# Editing a minibinder against carbonic anhydrase

The target is carbonic anhydrase: MTEKLFANNKEWVESITRENRDFFINSSRGQSPKIVWFGCSDSRVPVETIVKSGPGEIFVHRNIANQFNHSDLNSLSVLEYAVKFLEVEHVVVCGHYGCGGVLCSMTNNQHGLVDNWIRGIKDVYRNNKKLVESCGSDKEKANLLVELNVKQQVQNISATDIVQTAWAKGKKLTIHGWAYQLDTGLLKDLKVDICSEQDLEDQIYNYKI

The starting binder: GNPSGITFDQALAMVARGALPVDPLDDEEEAAARAFYEDYLREQGRSPDDVSGVERINVILEWDRRRKQ

The predicted pose of the binder on its target:
């Protein structure tokens, strides 16, 4: 199985260089993506594939259930590098319907370490309990919670000093929330964009900069 | 189509269940909210299949805010 991946890689290189001989040499000189993507590790949601992008176009982070936690040095480092050094103009949080982490968060079953990782999704549920529980089925609840989880991560990213400092310096930076639909392959814009300090829902997060 | 998330009808039912900060609606008000949603989609050139449950909820909230101005 893994030998086929090396063969496929060679075929990909040949197809790319047939169309553009110097592609990889030029790509090796640096990167200037305009987008950083915070997506789910789910194997069915490969970032570059679903938006038809190539090497160098998108700075990518993936984890279970597309979380952005305030004390997670991994995701914070990705955001800082993207915003401060790469000067991206767009941060995308992209969830997906049928997310295993969201579904796990809706049960009392134990799944191991992932239970601690997805604890924040239970908080999203609790903070929106009236709304989620008004859904007519567990599938409807899960689909809504997927969207609310993405919205929460958009808010978490927007509240960082990283993003707020960029806005204070006059940088154009938009934080987007999208959801990928597994059974159609289509992205949905959740319309939860935050483009500036004025768009923050709760002023307790607004830093004095 | 391929709707994901809650439908607009389900979002209206949330109003009736007290899950949204919107006073209960009579039939005429529900028809008005639906007309507002249809105009919203038309103005953006978007299919209902492009719209999420959170956005449908937000459309109801926006309609309610505007009619109370």
């Amino acid at each position: 199985m893994t030998e086929k991946l090396f063969a496929n890689n060679k075929e990909w290189v040949e197809s790319i260089t047939r169309e553009n001989r110097d592609f990889f040499i030029n790509s090796s000189r640096g990167q200037s993506p305009k987008i950083v993507w915070f997506g789910c590790s789910d194997s069915r949601v490969p970032v570059e594939t679903i938006v038809k992008s190539g090497p160098g176009e998108i700075f990518v982070h993936r984890n279970i259930a597309n979380q952005f936690n305030h004390s997670d040095l991994n995701s914070l480092s990705v955001l800082e590098y993207a915003v401060k050094f790469l000067e991206v103009e767009h941060v995308v949080v992209c969830g997906h319907y049928g997310c295993g982490g969201v579904l796990c968060s809706m049960t009392n079953n134990q799944h191991g370490l992932v239970d601690n990782w997805i604890r924040g999704i239970k908080d999203v549920y609790r903070n929106n309990k009236k709304l989620v529980e008004s859904c007519g089925s567990d599938k409807e609840k899960a689909n809504l919670l997927v969207e609310l989880n993405v919205k929460q991560q958009v808010q978490n990213i927007s509240a960082t000093d990283i993003v707020q400092t960029a806005w204070a310096k006059g940088k154009k930076l938009t934080i987007h929330g999208w959801a990928y639909q597994l059974d159609t392959g289509l992205l949905k814009d959740l319309k939860v964009d935050i483009c500036s300090e004025q768009d923050l829902e709760d002023q307790i997060y607004n830093y004095k900069i | 189509g391929n709707p994901s998330g809650i439908t607009f009808d389900q979002a209206l039912a949330m109003v009736a269940r007290g899950a949204l900060p919107v006073d209960p609606l009579d039939d005429e008000e529900e028809a008005a909210a639906r007309a507002f949603y249809e105009d919203y989609l038309r103005e953006q050139g978007r299919s209902p299949d492009d719209v999420s449950g959170v956005e449908r909820i937000n459309v109801i909230l926006e309609w309610d805010r505007r009619r109370k101005q």

Every structure and binding outcome here comes from computation, not measurement.

(1) Q: The binder's loop residue Val51 only grazes the target's Lys188. Does the Val51→Met mutant hold on more tightly? A: Seemingly not; its predicted grip stays similar. Methionine also just brushes Lys188, and although contacts shift elsewhere, the starting binder remains the working design.

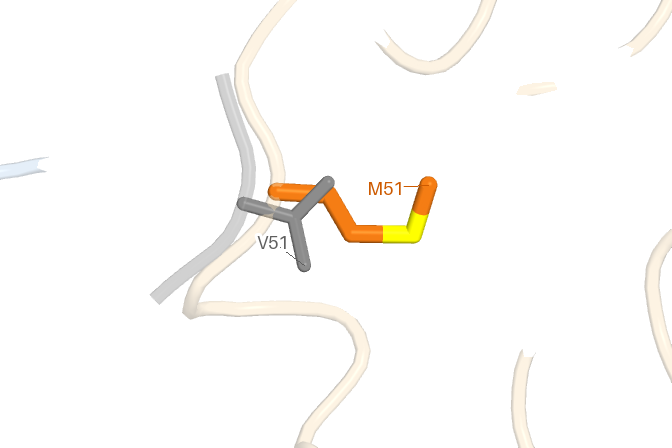
Val51→Met, with the old side chain gray and the new one orange; target residues, blue in close-ups, are too distant to appear here. Dashes in these pictures mark polar contacts in a single prediction; a bond that most other predictions lack is treated as absent in the text.

(2) Q: The binder's loop residue Ala19 rests against the target's Lys130. What does Ala19→Glu do to binding? A: It impairs predicted binding. No reliable pose emerges, so the cause is unclear, but a nearby lysine evidently does not guarantee a useful salt bridge.

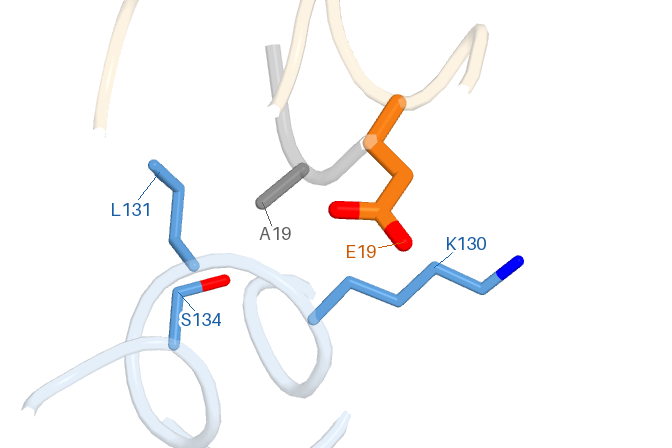
Ala19→Glu beside the target's Lys130, Leu131 and Ser134.

(3) Q: Ile57, in the binder's third helix, leans on the target's Leu131. Where does Ile57→Glu land relative to the working design? A: Below it in predicted binding. The mutant's placement is uncertain; a carboxylate is probably a poor substitute for hydrocarbon against leucine.

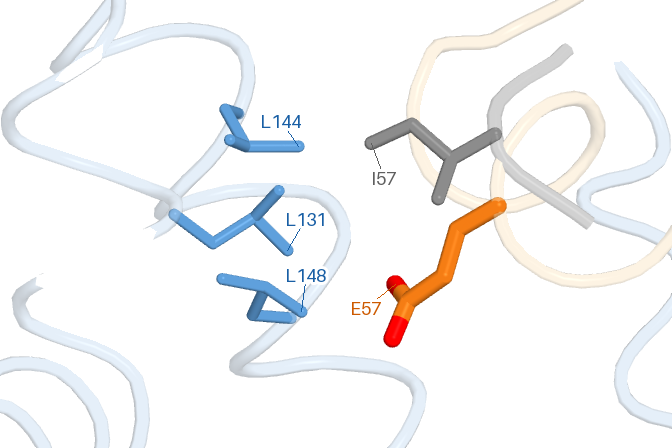
Ile57→Glu with the target's Leu131, Leu144 and Leu148.

(4) Q: The binder's loop residue Ile6 skims the target's Cys135 and Glu140. Does the Ile6→Val mutant bind less well than the working design? A: No, it is predicted to bind about as well. Valine settles against the target's Leu144, perhaps trading one small contact for another, and the edit is set aside.

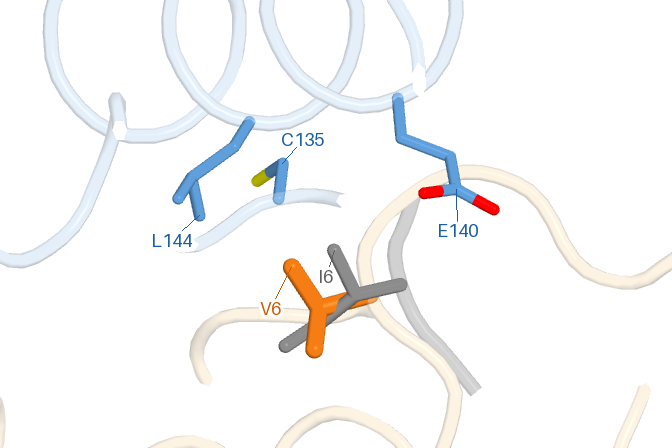
Ile6→Val near the target's Cys135, Glu140 and Leu144.

(5) Q: Arg56, in the binder's third helix, sits near the target's Lys188, another positive charge. Does Arg56→Val gain or lose affinity? A: It gains predicted affinity and joins the working design. Valine makes no lasting target contact, so relief from repulsion is the likely benefit. Some contacts elsewhere go, but the binder's Gly1 and Pro3 gain backbone hydrogen bonds to the target's Lys188 and Asn143, respectively, and Pro3 meets the target's Tyr97.

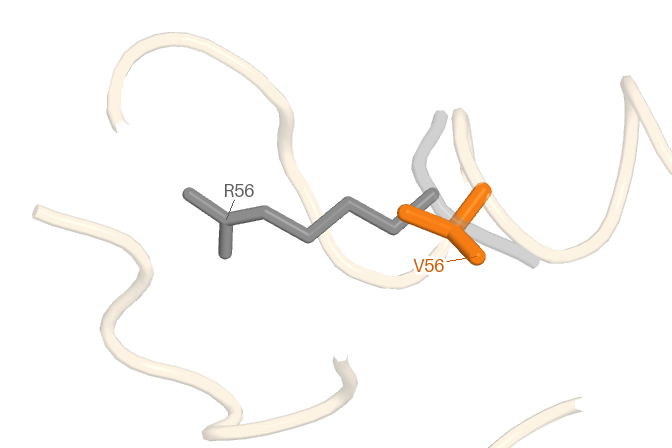
Arg56→Val, with no target residue near enough to draw.

(6) Q: The binder's loop residue Pro3 now nestles against the target's Tyr97 and Asn143, with a backbone hydrogen bond to the latter. Does Pro3→Ile hold on more tightly? A: Seemingly not; its modelled grip loosens. Isoleucine keeps Tyr97 but loses Asn143, and the binder's Gly1 and Asp50 lose backbone bonds to the target's Lys188. Proline's rigid ring may help position this loop.

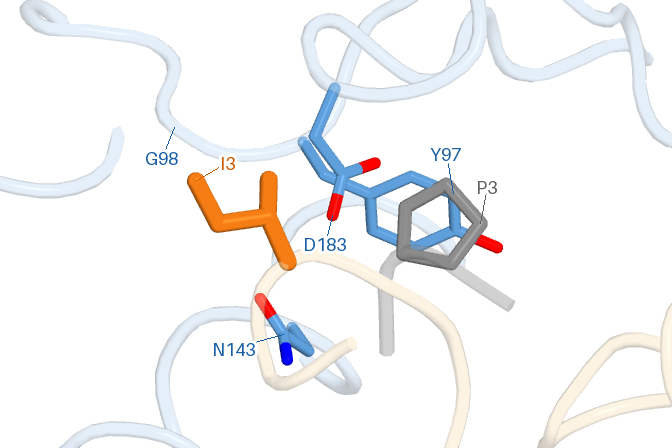
Pro3→Ile near the target's Tyr97 and Asn143, with the old binder overlaid on the new pose.

(7) Q: The binder's Val51 still lies at the fringe of the target's Lys188. What does Val51→Tyr do to binding? A: It weakens computed binding. Tyrosine hardly engages Lys188 either. Despite new contacts elsewhere, the binder's Arg17 loses its hydrogen bond to the target's Ser134, suggesting that the bulky ring shifts the fit.

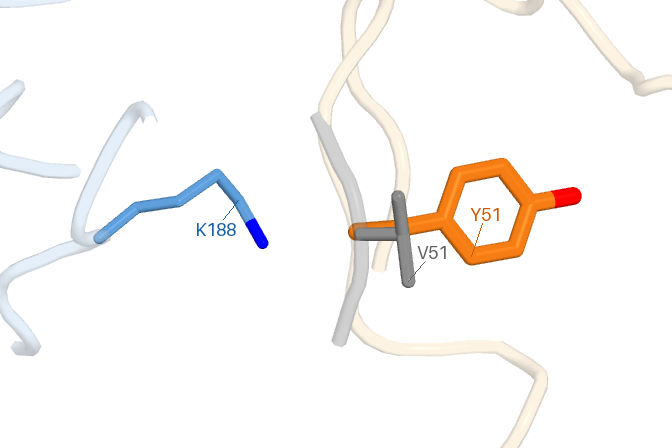
Val51→Tyr beside the target's Lys188.

(8) Q: Arg17, in the binder's first helix, hydrogen-bonds to the backbone of the target's Ser134. Where does Arg17→Tyr land? A: Far below the working design, by prediction. With no trustworthy pose, one can only guess that a stiff aromatic ring fits badly where a flexible, charged chain sat.

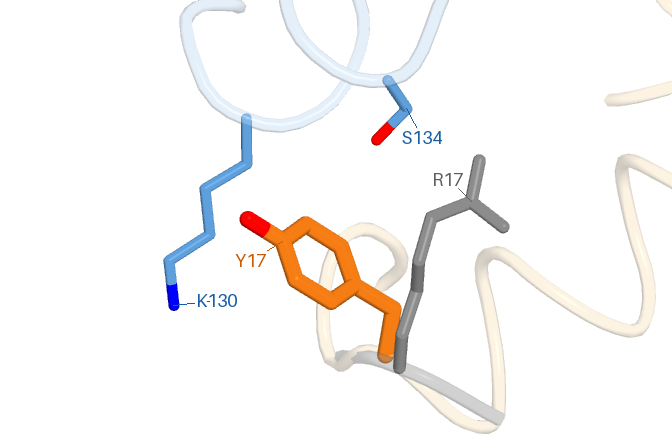
Arg17→Tyr with the target's Lys130 and Ser134.

(9) Q: Arg17→Lys replaces the same binder arginine, the partner of the target's Ser134. Does this mutant bind less well? A: No, its expected binding is about the same, and arginine stays. Lysine finds no steady target partner, so a flexible, positive side chain may matter more than that particular hydrogen bond.

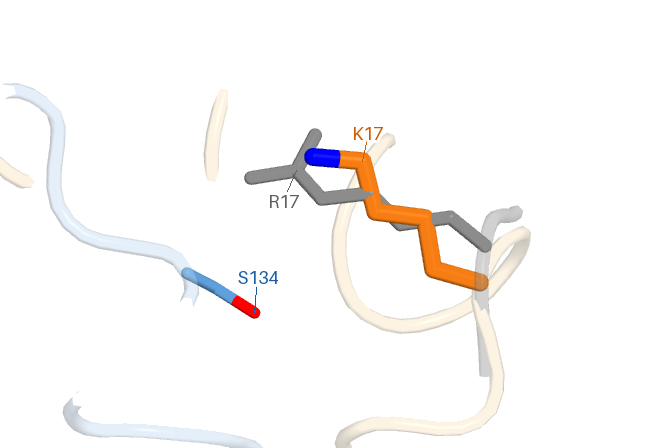
Arg17→Lys near the target's Ser134.

(10) Q: The binder's loop residue Ser52 lies against the target's Lys188. Does Ser52→Asp gain or lose affinity? A: It loses a great deal of predicted affinity, and no dependable bound arrangement appears. The new negative charge may be repelled by the target's nearby Glu147, which anchors the start of the binder's third helix.

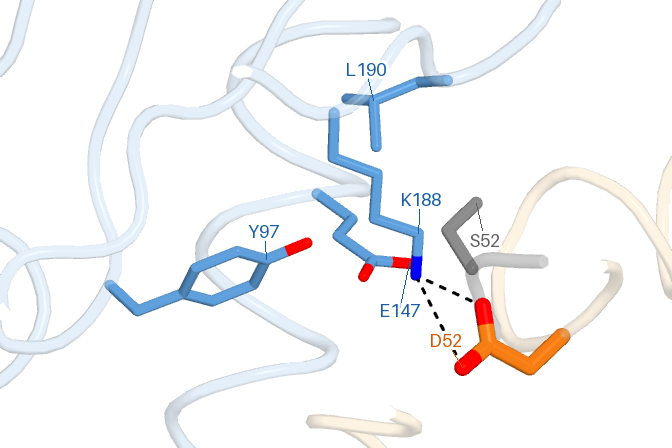
Ser52→Asp among the target's Tyr97, Glu147, Lys188 and Leu190.

(11) Q: The binder's Pro3 touches the target's Tyr97 and bonds to its Asn143. Does Pro3→Tyr hold on more tightly? A: Seemingly not; its computed grip stays similar, so proline remains. Tyrosine gives up Asn143 but spreads across the target's Tyr97, Gly98 and Asp183, and that broader contact may offset the loss.

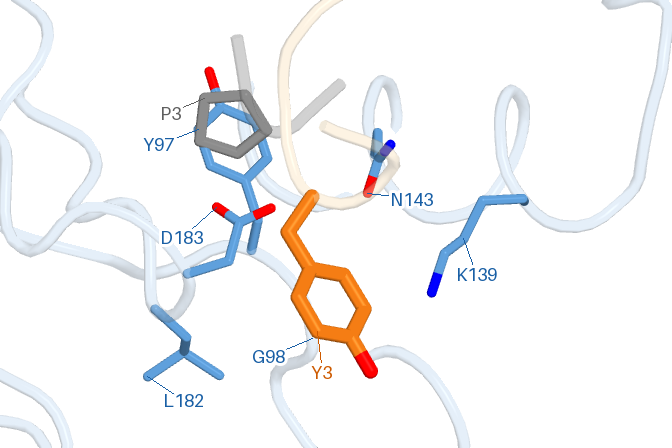
Pro3→Tyr near the target's Tyr97, Gly98, Asn143 and Asp183, with the old binder overlaid on the new pose.

(12) Q: The binder's Val51 makes only glancing contact with the target's Lys188. What does Val51→Met do now that the binder carries Val56? A: It enhances predicted binding and is kept. The binder's Met51 and Asp49 gain backbone hydrogen bonds to Lys188, though its Leu20 leaves the target's Leu131. This edit was neutral earlier, so removing Arg56 may have freed the loop to close around the lysine.

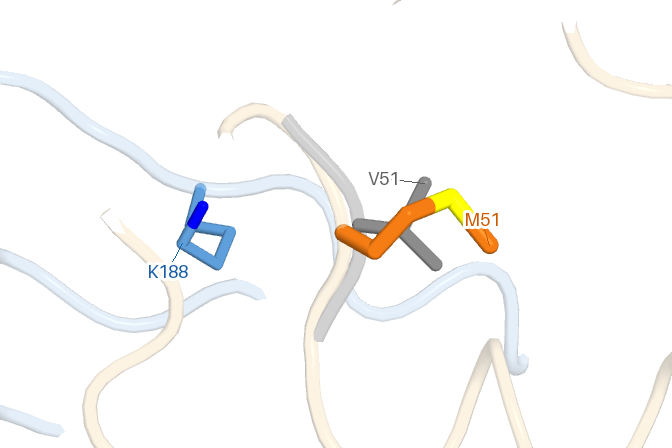
Val51→Met beside the target's Lys188.

(13) Q: In this working design, the binder's Ile6 presses on the target's Cys135 and Leu144. Where does Ile6→Val land? A: Above the working design in modelled binding, so it is carried forward. Valine touches both residues only lightly, while the binder's Leu20 returns to the target's Leu131. A smaller side chain may let the neighboring surface seat better.

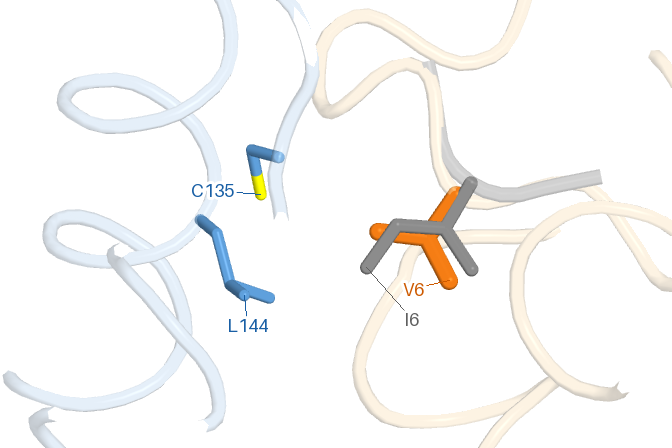
Ile6→Val with the target's Cys135 and Leu144.

(14) Q: Gly1, at the binder's tip, makes a backbone hydrogen bond to the target's Lys188. Does the Gly1→Tyr mutant bind less well? A: Yes, it is predicted to bind less well. The hydrogen bond survives, and the contacts do not explain the drop.

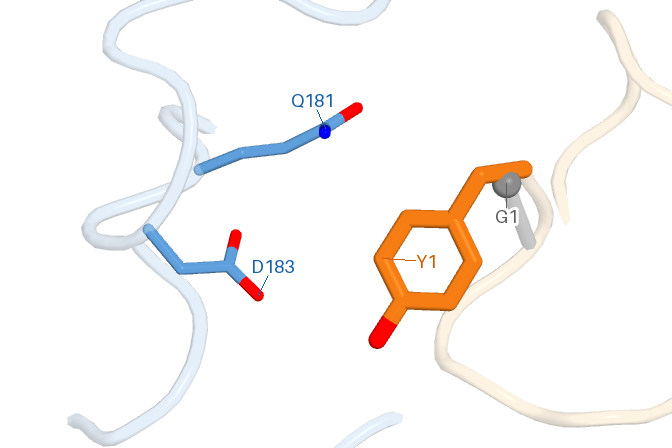
Gly1→Tyr near the target's Gln181 and Asp183.

(15) Q: Met14, in the binder's first helix, lies across the target's Leu131 and Ser134. Does Met14→Trp gain or lose affinity? A: It loses computed affinity. Tryptophan keeps both contacts, but the binder's Arg17 lets go of Ser134 and its Ile57 parts from Leu131. The large ring plausibly props its neighbors away from the target.

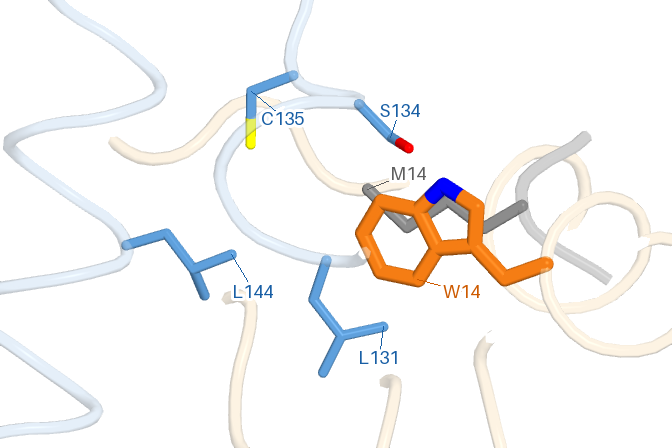
Met14→Trp with the target's Leu131, Ser134, Cys135 and Leu144.

(16) Q: Met14→Ser shrinks that same binder side chain facing the target's Leu131 and Ser134. Does this mutant hold on more tightly? A: Seemingly not; its predicted grip loosens. Serine scarcely reaches either residue, and the binder's Arg17 and Met51 lose their hydrogen bonds to the target. The site appears to suit a medium-sized, pliable, nonpolar side chain.

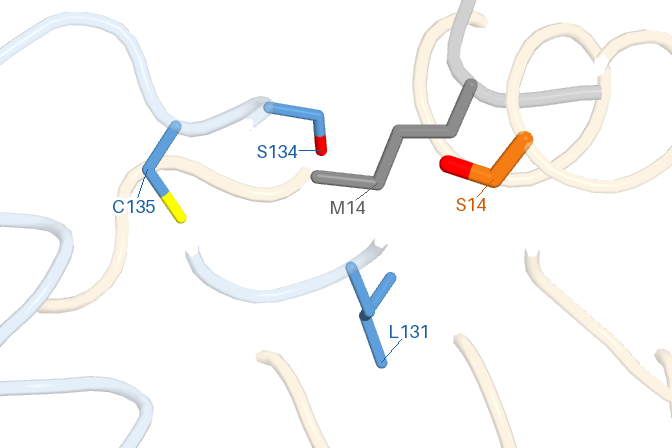
Met14→Ser with the target's Leu131, Ser134 and Cys135.

(17) Q: The binder's Pro3 still engages the target's Tyr97 and Asn143. What does Pro3→Leu do to binding? A: It severely impairs predicted binding. Leucine touches the target's Tyr97 and Asp183 but loses Asn143. Like isoleucine, it may sacrifice proline's geometry without supplying tyrosine's broad surface, though the contacts do not explain why it falls so far.

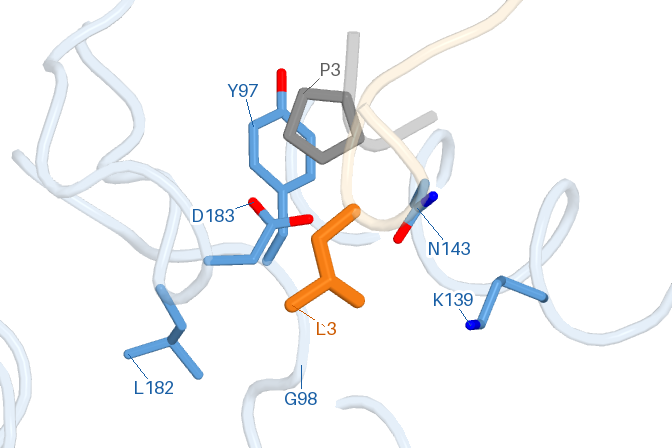
Pro3→Leu near the target's Tyr97, Asn143 and Asp183, with the old binder overlaid on the new pose.

The best design combines Arg56→Val, Val51→Met and Ile6→Val, and is predicted to bind far better than the starting binder: GNPSGVTFDQALAMVARGALPVDPLDDEEEAAARAFYEDYLREQGRSPDDMSGVEVINVILEWDRRRKQ

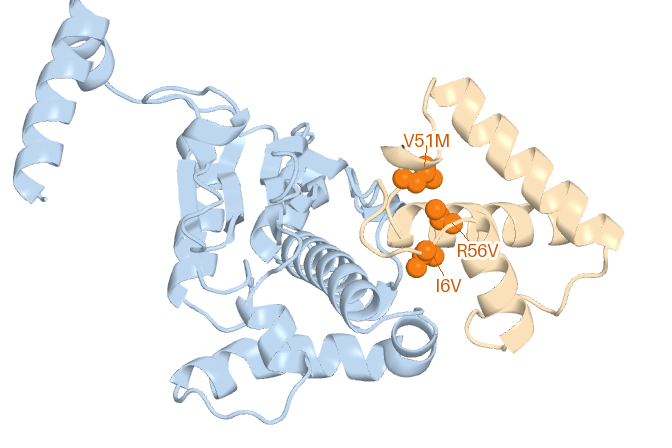
The final complex, with the target pale blue, the binder pale orange and the changed side chains as orange spheres.

What does this target want from a binder? The predictions favor backbone hydrogen bonds around two charged target residues: Lys188, held by the binder's Gly1, Asp49, Asp50 and Met51, and Glu147, held by its Gly53 and Val54. Nearby, they prefer neutral valine to arginine at binder position 56, and a small, uncharged serine at 52. Methionine at 51 and the compact valine at 6 help only after other changes, so a neutral edit can deserve another try.

Around the target's Leu131, the predictions favor nonpolar packing from the binder's Met14, Leu20 and Ile57, flanked by a small alanine at 19 and arginine or lysine at 17. Against the target's Tyr97, binder position 3 suits proline or tyrosine. The binder choices to avoid, by these predictions, are acidic residues at 19, 52 and 57, tyrosine at 1, 17 and 51, isoleucine or leucine at 3, and a much larger or smaller side chain at 14.